User: The target is dihydrofolate reductase from Halomonas: MKITAIAAVGRNWELGRNNDLIWKMPEDMRHFKQTTEHHAVLMGRKTYESIGKPLPNRRNYILASGGSIFTTEWNRVGSIEVALENAERSMVDHLFVIGGAQVYKQVIESALCHEIILTYIHDTAADADTFFPTWTASPITSMSTANR

The starting binder is a nanobody, numbered sequentially: QVQLVESGGGSVQAGGSLRLSCAASGSISNIEKMGWFRQAPGKEREGVAALRVRDGNTYYANSVKGRFTVSLDNAKNTVYLQMNSLKPEDTALYYCAASLRGGYDTPVDNGWDYWGQGTQVTVSA

Here is the predicted structure of the unmutated complex.
Amino acid sequence: MKITAIAAVGRNWELGRNNDLIWKMPEDMRHFKQTTEHHAVLMGRKTYESIGKPLPNRRNYILASGGSIFTTEWNRVGSIEVALENAERSMVDHLFVIGGAQVYKQVIESALCHEIILTYIHDTAADADTFFPTWTASPITSMSTANR
Amino acid sequence: QVQLVESGGGSVQAGGSLRLSCAASGSISNIEKMGWFRQAPGKEREGVAALRVRDGNTYYANSVKGRFTVSLDNAKNTVYLQMNSLKPEDTALYYCAASLRGGYDTPVDNGWDYWGQGTQVTVSA
């Protein structure tokens, strides 16, 4: 199973402000859909609340405390390890980590991430309160960027 | 709608081989993935092998890598599971499943929308 972190970031790695995404561009939404559709997505509770519903045509994992629940529409998981185990059992070929910053950090620092896909937004947000984590080493074997 | 019909199940001794077939019919132009799952008595259903129709890309459970091969015959709309070096632990009811390309508002049933009835595989020690 391939694990990819996918995000839109500002020039200073800005992700979010006041529990909401700063960068919401229609072109990014289309690329995000085309890239993640028919695969799986892993997100934190705050990111799920911001989206408001499970993303259609994808297997949804929501990282939250309070034990694991598996349904036909979404899956709550108590840990990343539980998400990975369930995804393997379910024949997931590609898992996309879609935020927030805590989930990105956990996947990258635990050496689970194989790939990072960034959409670079040519702008800044001085009031940003969440940022994409930095990384310095393996096992990330590929990185792709696009300018906006 | 998609209909899935499995065949090729049976009994075999350990080290033997079986080939499962799954014929797809109905509205099959929207199939994104086809795959094989299995369920042993008292265990959760688990994925075995899958194939993405558009590019033929394949993926396998770690327990079957190097022993099982999934393949697609586009002309027959049939997915196969070649099972070699079979072990008693491979004994299960084997299901064919299909995942549809987008355009449905149906629940994402772990990403698998249609299921066959299953075919029994029994591997004797």

Model: All structures and outcomes here are computed predictions, untested by experiment.

User: What's the verdict on mutating the binder's Pro107 to Leu and Trp112 to Asn?

Model: Unfavourable, with much weaker predicted binding. In CDR3, Pro107 grazes the target's Thr72 and Glu73, while Trp112 hydrogen-bonds to its Ser90 backbone. The variant has no reliable pose, and neither mutation can be blamed alone.

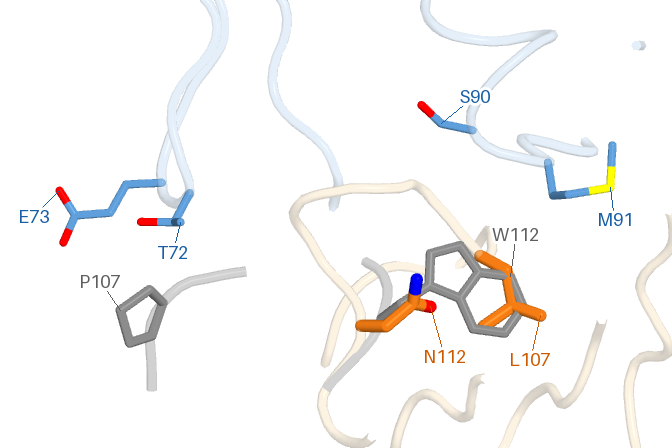
Pro107 to Leu and Trp112 to Asn, overlaid near the target's Thr72 and Ser90, with old side chains gray, new ones orange and target residues blue. Throughout, dashed lines are the polar contacts of just the one model drawn; only those that persist from model to model count as bonds in the text.

User: Explain whether Pro107 to Leu with Gly111 to Thr gains or loses affinity.

Model: It loses a great deal of predicted affinity, and its placement is uncertain. Gly111 has no steady target contact, but a branched threonine may restrict CDR3, as may exchanging proline for leucine.

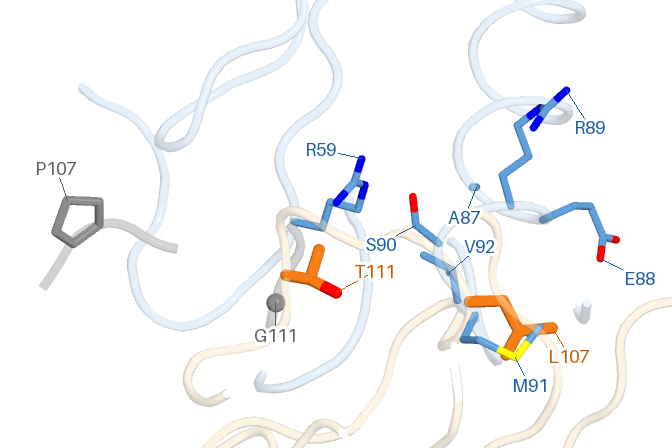
Pro107 to Leu and Gly111 to Thr, overlaid near the target's Arg59 and Ser90.

User: Does Arg52 to Tyr with Asn110 to Gly help or hurt?

Model: It hurts badly in the model, leaving no clear pose. Arg52 in CDR2 forms a salt bridge with the target's Asp93, which neutral tyrosine cannot replace. Asn110 in CDR3 rests against the target's Arg59 and bonds to it through the backbone; glycine offers no side chain for packing.

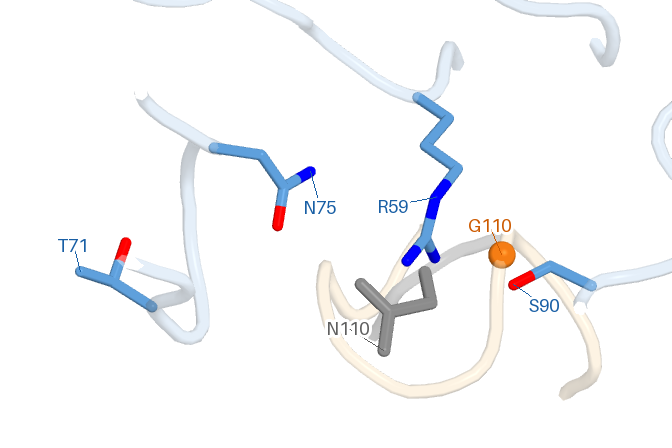
Asn110 to Gly, with the target's Arg59, Thr71, Asn75 and Ser90.

User: If the binder carried just Gly111 to Lys, would binding get stronger?

Model: No, it is predicted to weaken, with no dependable pose. There is no steady contact to lose here, so the loop may need glycine's small size or flexibility.

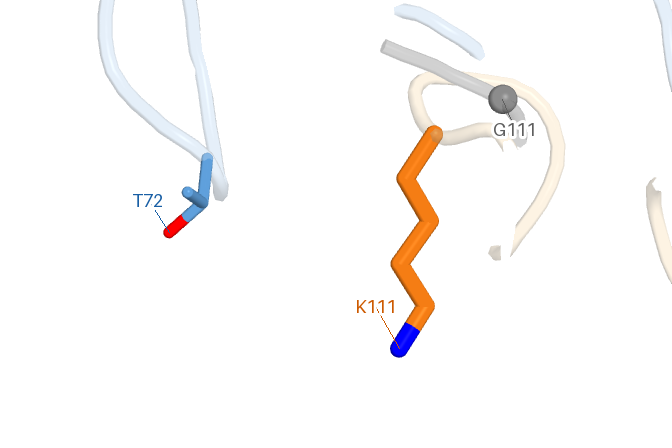
Gly111 to Lys, overlaid near the target's Thr72.

User: What's the verdict on Glu32 to Gln, Leu100 to Val and Trp112 to Asn?

Model: Unfavourable, with far weaker computed binding. Glu32 in CDR1 lies against the target's His38, and the Leu100 backbone in CDR3 bonds to that same histidine. The Trp112 bond is also at stake, and the unresolved pose leaves the causes inseparable.

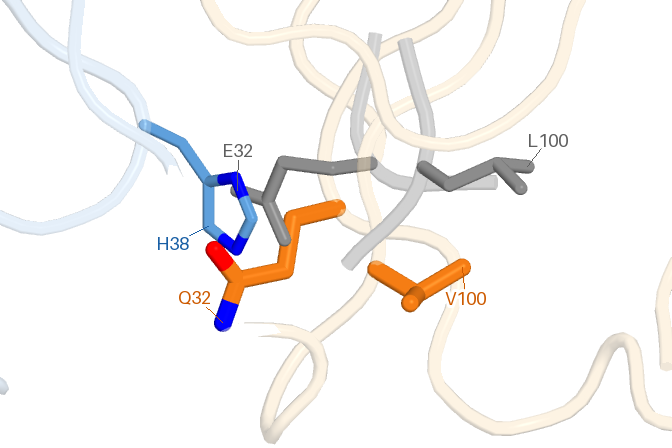
Glu32 to Gln and Leu100 to Val, beside the target's His38.

User: Does Tyr59 to Glu with Leu100 to Tyr gain or lose affinity?

Model: It loses heavily in the prediction and finds no settled position. The binder's Tyr59, in CDR2, covers the target's Met91 and Asp93, where glutamate could be repelled by the aspartate. A tyrosine at 100 might also crowd the target's His38.

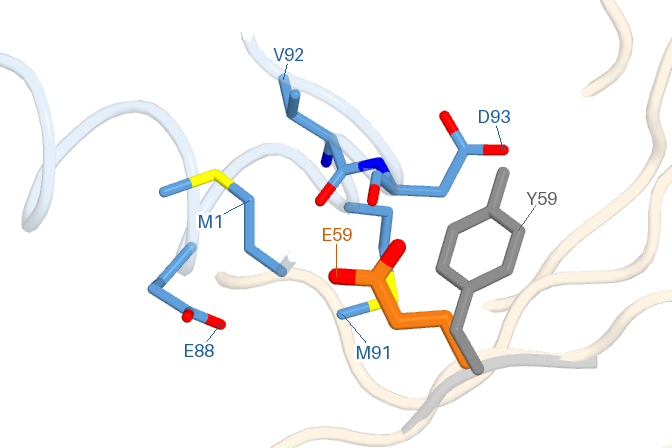
Tyr59 to Glu, overlaid near the target's Met91 and Asp93.

User: Does Lys33 to Arg help or hurt?

Model: It hurts predicted binding. Lys33 in CDR1 hydrogen-bonds to the target's His38 backbone, whereas arginine only brushes His38 and Met91. The charge is conserved, so the broader tip probably fits less well.

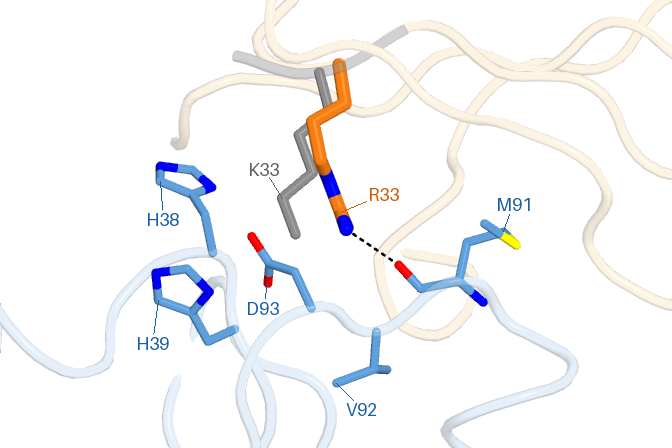
Lys33 to Arg, with the target's His38, His39 and Met91.

User: With Lys33 to Tyr and Gly103 to Phe, would binding get stronger?

Model: No, it is expected to weaken sharply, and the pose is uncertain. Lysine's bond is again at stake, while Gly103 in CDR3 only skims the target's Asn57. Either ring may be hard to accommodate.

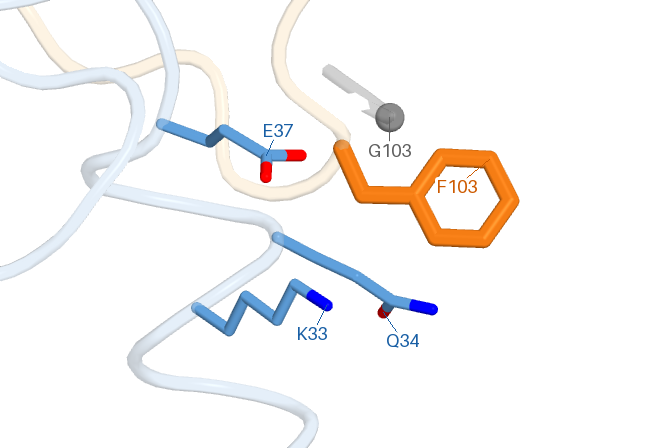
Gly103 to Phe, overlaid near the target's Lys33, Gln34 and Glu37.

User: What's the verdict on Arg52 to Thr, Gly102 to His and Trp112 to Arg?

Model: Unfavourable, with much weaker modelled binding and no trustworthy pose. The residues making the salt bridge and the bond to the target's Ser90 both go. Histidine also adds bulk in CDR3, where Gly102 lightly touches the target's His38 and Asn57.

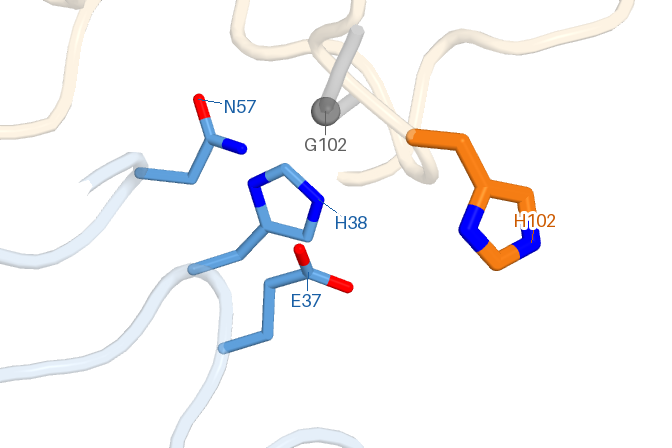
Gly102 to His, with the target's Glu37, His38 and Asn57.

User: Does Tyr59 to Leu with Trp112 to Met gain or lose affinity?

Model: It loses a lot of predicted affinity and cannot be placed reliably. Leucine could suit the target's Met91 but offers its Asp93 nothing polar, and methionine lacks the ring NH that tryptophan can donate to the Ser90 backbone.

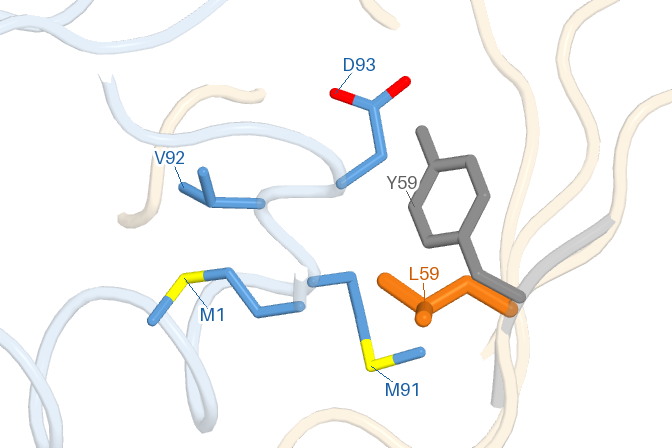
Tyr59 to Leu, beside the target's Met91 and Asp93.

User: Do Tyr59 to Asn, Gly103 to Arg and Pro107 to Gln help or hurt?

Model: They help predicted binding, and this becomes the baseline. The pose shifts. Where proline made only glancing contact, Gln107 hydrogen-bonds with the target's Arg58, Arg59, Asn60, Thr72 and Asn75, largely through backbone atoms, and packs against Arg59 and Thr72 through Trp74. An amide both donates and accepts bonds, which plausibly suits this patch, though no mutation is isolated.

Asn59 keeps the contact with the target's Met91, Arg103 grazes its His38, and Asn110 now bonds to its Ser90. The binder's Glu32, Lys33 and Arg101 lose their His38 contacts.

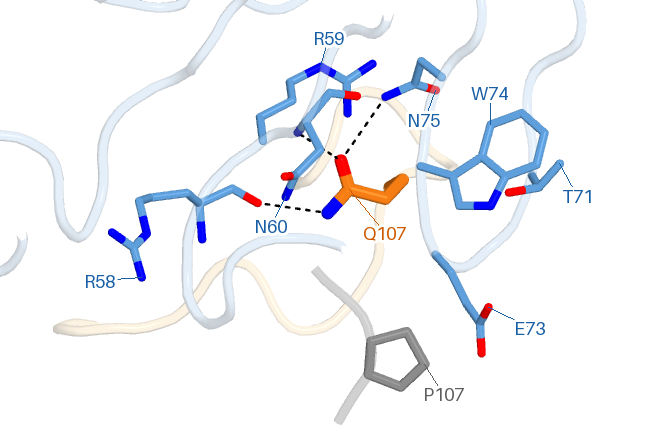
Pro107 to Gln in overlay, with the target's Arg58, Arg59, Asn60 and Asn75.

User: If that baseline carried Asn59 to Tyr and Trp112 to Phe, would binding get stronger?

Model: No, it would weaken greatly in the model. Tyrosine regains contact with the target's Asp93 alongside Met91. But tryptophan bonds to the target's Ser90 and leans on Met91, while phenylalanine, with no donor, merely brushes Ser90. That loss is the likelier cause.

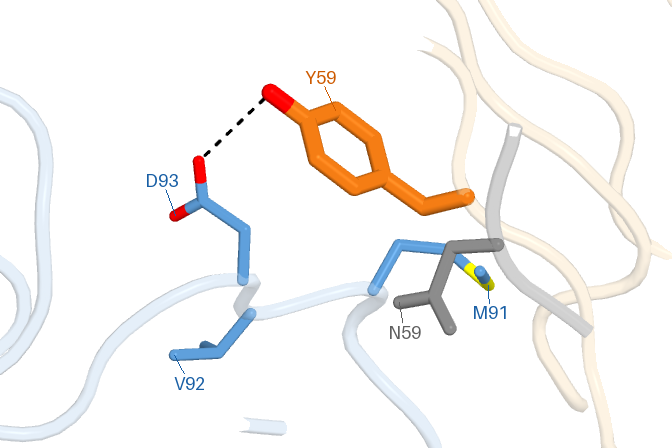
Asn59 to Tyr, with the target's Met91, Val92 and Asp93.

User: What's the verdict on Gln107 to Asp and Asn110 to Arg?

Model: Unfavourable, with far weaker predicted binding and no clear pose. Aspartate is shorter than glutamine and cannot donate side-chain bonds to its network, while arginine may be too long for Asn110's place against the target's Ser90.

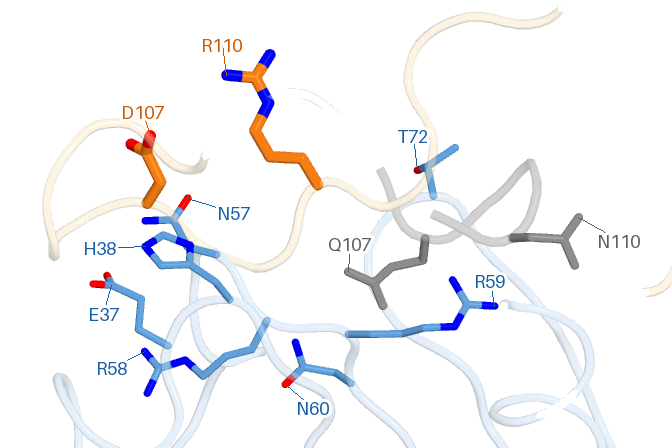
Gln107 to Asp and Asn110 to Arg, overlaid near the target's Arg58, Arg59 and Asn60.

User: Does Asn59 to Tyr with Asn110 to Asp gain or lose affinity?

Model: It loses substantially in the prediction, with an uncertain pose. Aspartate keeps asparagine's shape but swaps a donor for a charge, possibly upsetting the bond to the target's Ser90. The larger tyrosine against its Met91 may also contribute.

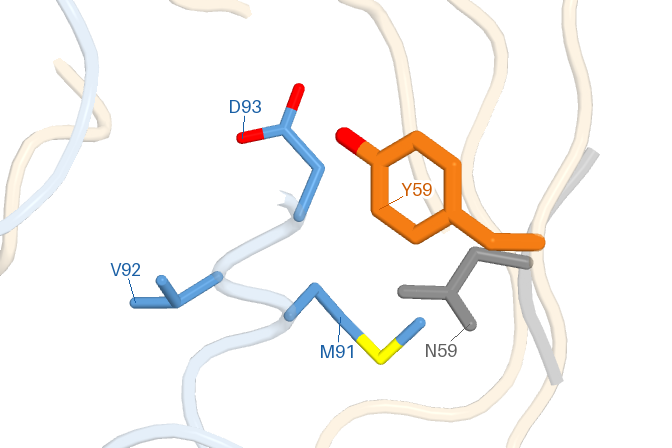
Asn59 to Tyr, beside the target's Met91 and Asp93.

User: Does Asp105 to Ala with Thr106 to Ile help or hurt?

Model: It hurts computed binding severely. Both CDR3 residues graze the target's Thr72, and Asp105 also its Asn57; neither replacement holds a contact. Gln107 stops packing on the target's Thr72, Glu73 and Trp74, suggesting that these polar neighbours help position the loop.

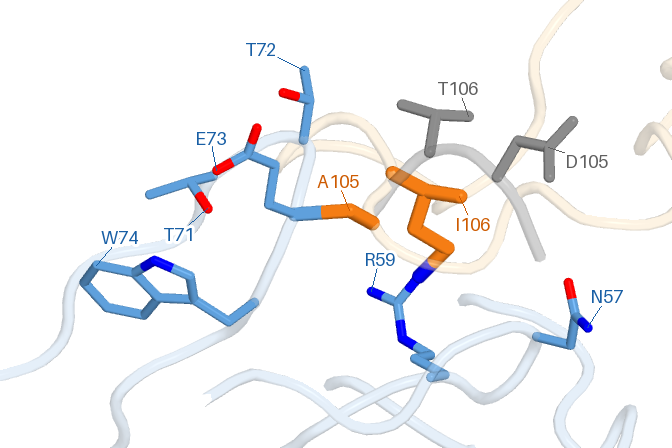
Asp105 to Ala and Thr106 to Ile, with the target's Asn57 and Thr72 through Trp74.

User: With Glu32 to Asp, Asn59 to Tyr and Gln107 to Pro, would binding get stronger?

Model: No, it is predicted to weaken. Position 32 holds no contact either way, and tyrosine still meets the target's Met91, but proline keeps none of glutamine's network, the likeliest cause. The pose shifts, with Asn110 leaving the target's Ser90 and the Arg103 backbone bonding to its Asn57.

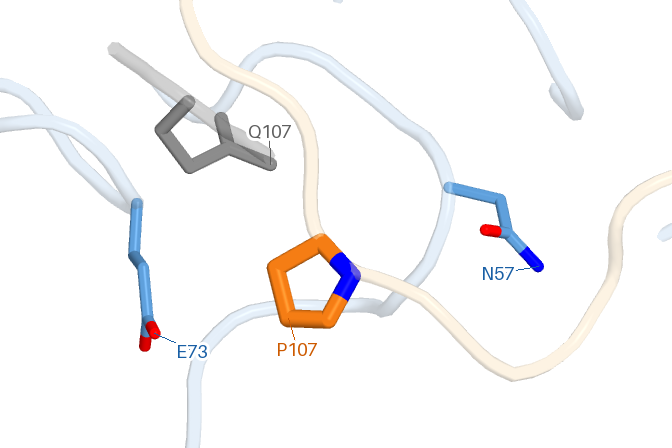
Gln107 to Pro in overlay, with the target's Asn57 and Glu73.

User: What's the verdict on Asp55 to Ser?

Model: Favourable: predicted binding improves, making this the baseline. Neither residue at this CDR2 position steadily contacts the target, but Arg52 gains hydrogen bonds to the target's His39 and His38 backbone. Removing a nearby negative charge may free the arginine to reach them.

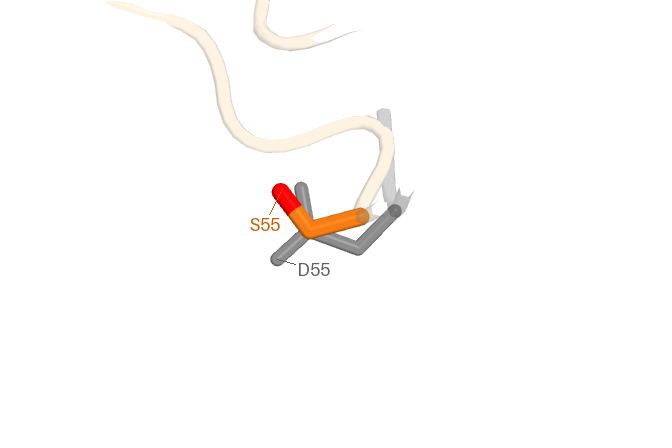
Asp55 to Ser in overlay, with no target residue close enough to draw.

User: Does Gly102 to Ser with Asp109 to Leu gain or lose affinity?

Model: It gains predicted affinity and is carried forward. In CDR3, Asp109 has no steady contact, whereas Leu109 packs against the target's Pro54, Pro56 and Glu73 and pairs backbones with Thr72. Nonpolar proline rings suit leucine, so it probably contributes more than Ser102, which just brushes the target's Asn57, though neither is tried alone.

The pose shifts again. Glu32 returns to the target's His38, Arg103 bonds to its Asn57, and the Asn110 backbone bonds to its Arg59. Gln107 lets go of the target's Arg58 and Arg59.

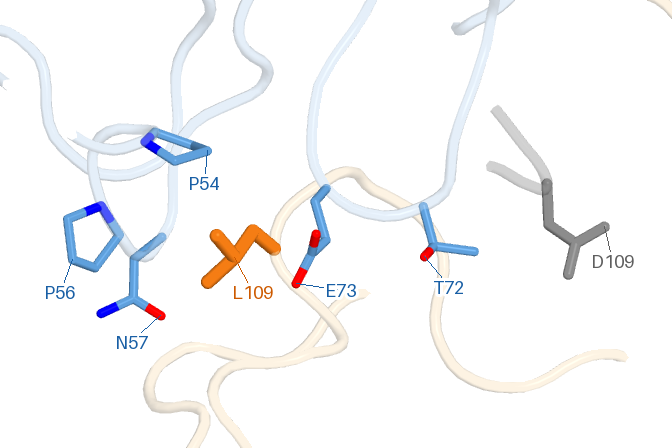
Asp109 to Leu in overlay, with the target's Pro54, Pro56, Thr72 and Glu73.

User: Which design is best overall?

Model: That last one, with a confidently modelled interface and far better predicted binding than the start. It carries Asp55 to Ser, Tyr59 to Asn, Gly102 to Ser, Gly103 to Arg, Pro107 to Gln and Asp109 to Leu.

Its sequence is: QVQLVESGGGSVQAGGSLRLSCAASGSISNIEKMGWFRQAPGKEREGVAALRVRSGNTNYANSVKGRFTVSLDNAKNTVYLQMNSLKPEDTALYYCAASLRSRYDTQVLNGWDYWGQGTQVTVSA

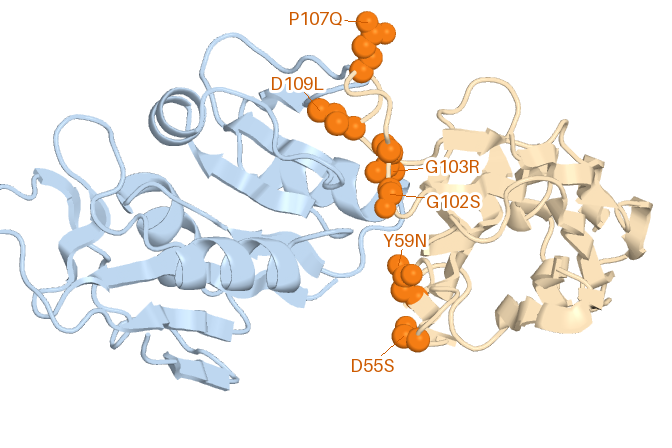
The final complex, with the target pale blue, the binder pale orange and side chains that differ from the start as orange spheres.

User: What does this target want from a binder?

Model: Around the target's Arg89 to Asp93, the predictions favor nonpolar packing bordered by polar partners. The binder's Phe37 and Ala50 cover Met91, Trp112 and Asn59 bond to the Ser90 and Met91 backbones, and Glu44 and Gly47 engage Arg89. Positively charged Arg52 links the target's Asp93 to His38 and His39, apparently more readily with neutral serine at 55. The binder's Glu32 and Arg101 also hold His38.

In CDR3, they favor hydrophobic Leu109 against the target's prolines, Arg103 bonding to its Asn57, and a neutral amide near its Asn60 and Thr71 through Asn75. Gln107 fills that role first, but in the final model it falls to Asn110.

They disfavor lysine at binder position 111 and arginine at 33, each tried alone. Replacing Arg52, Asn110 or Trp112, or making 105 and 106 nonpolar, also looks risky, though that evidence comes only from combined mutations.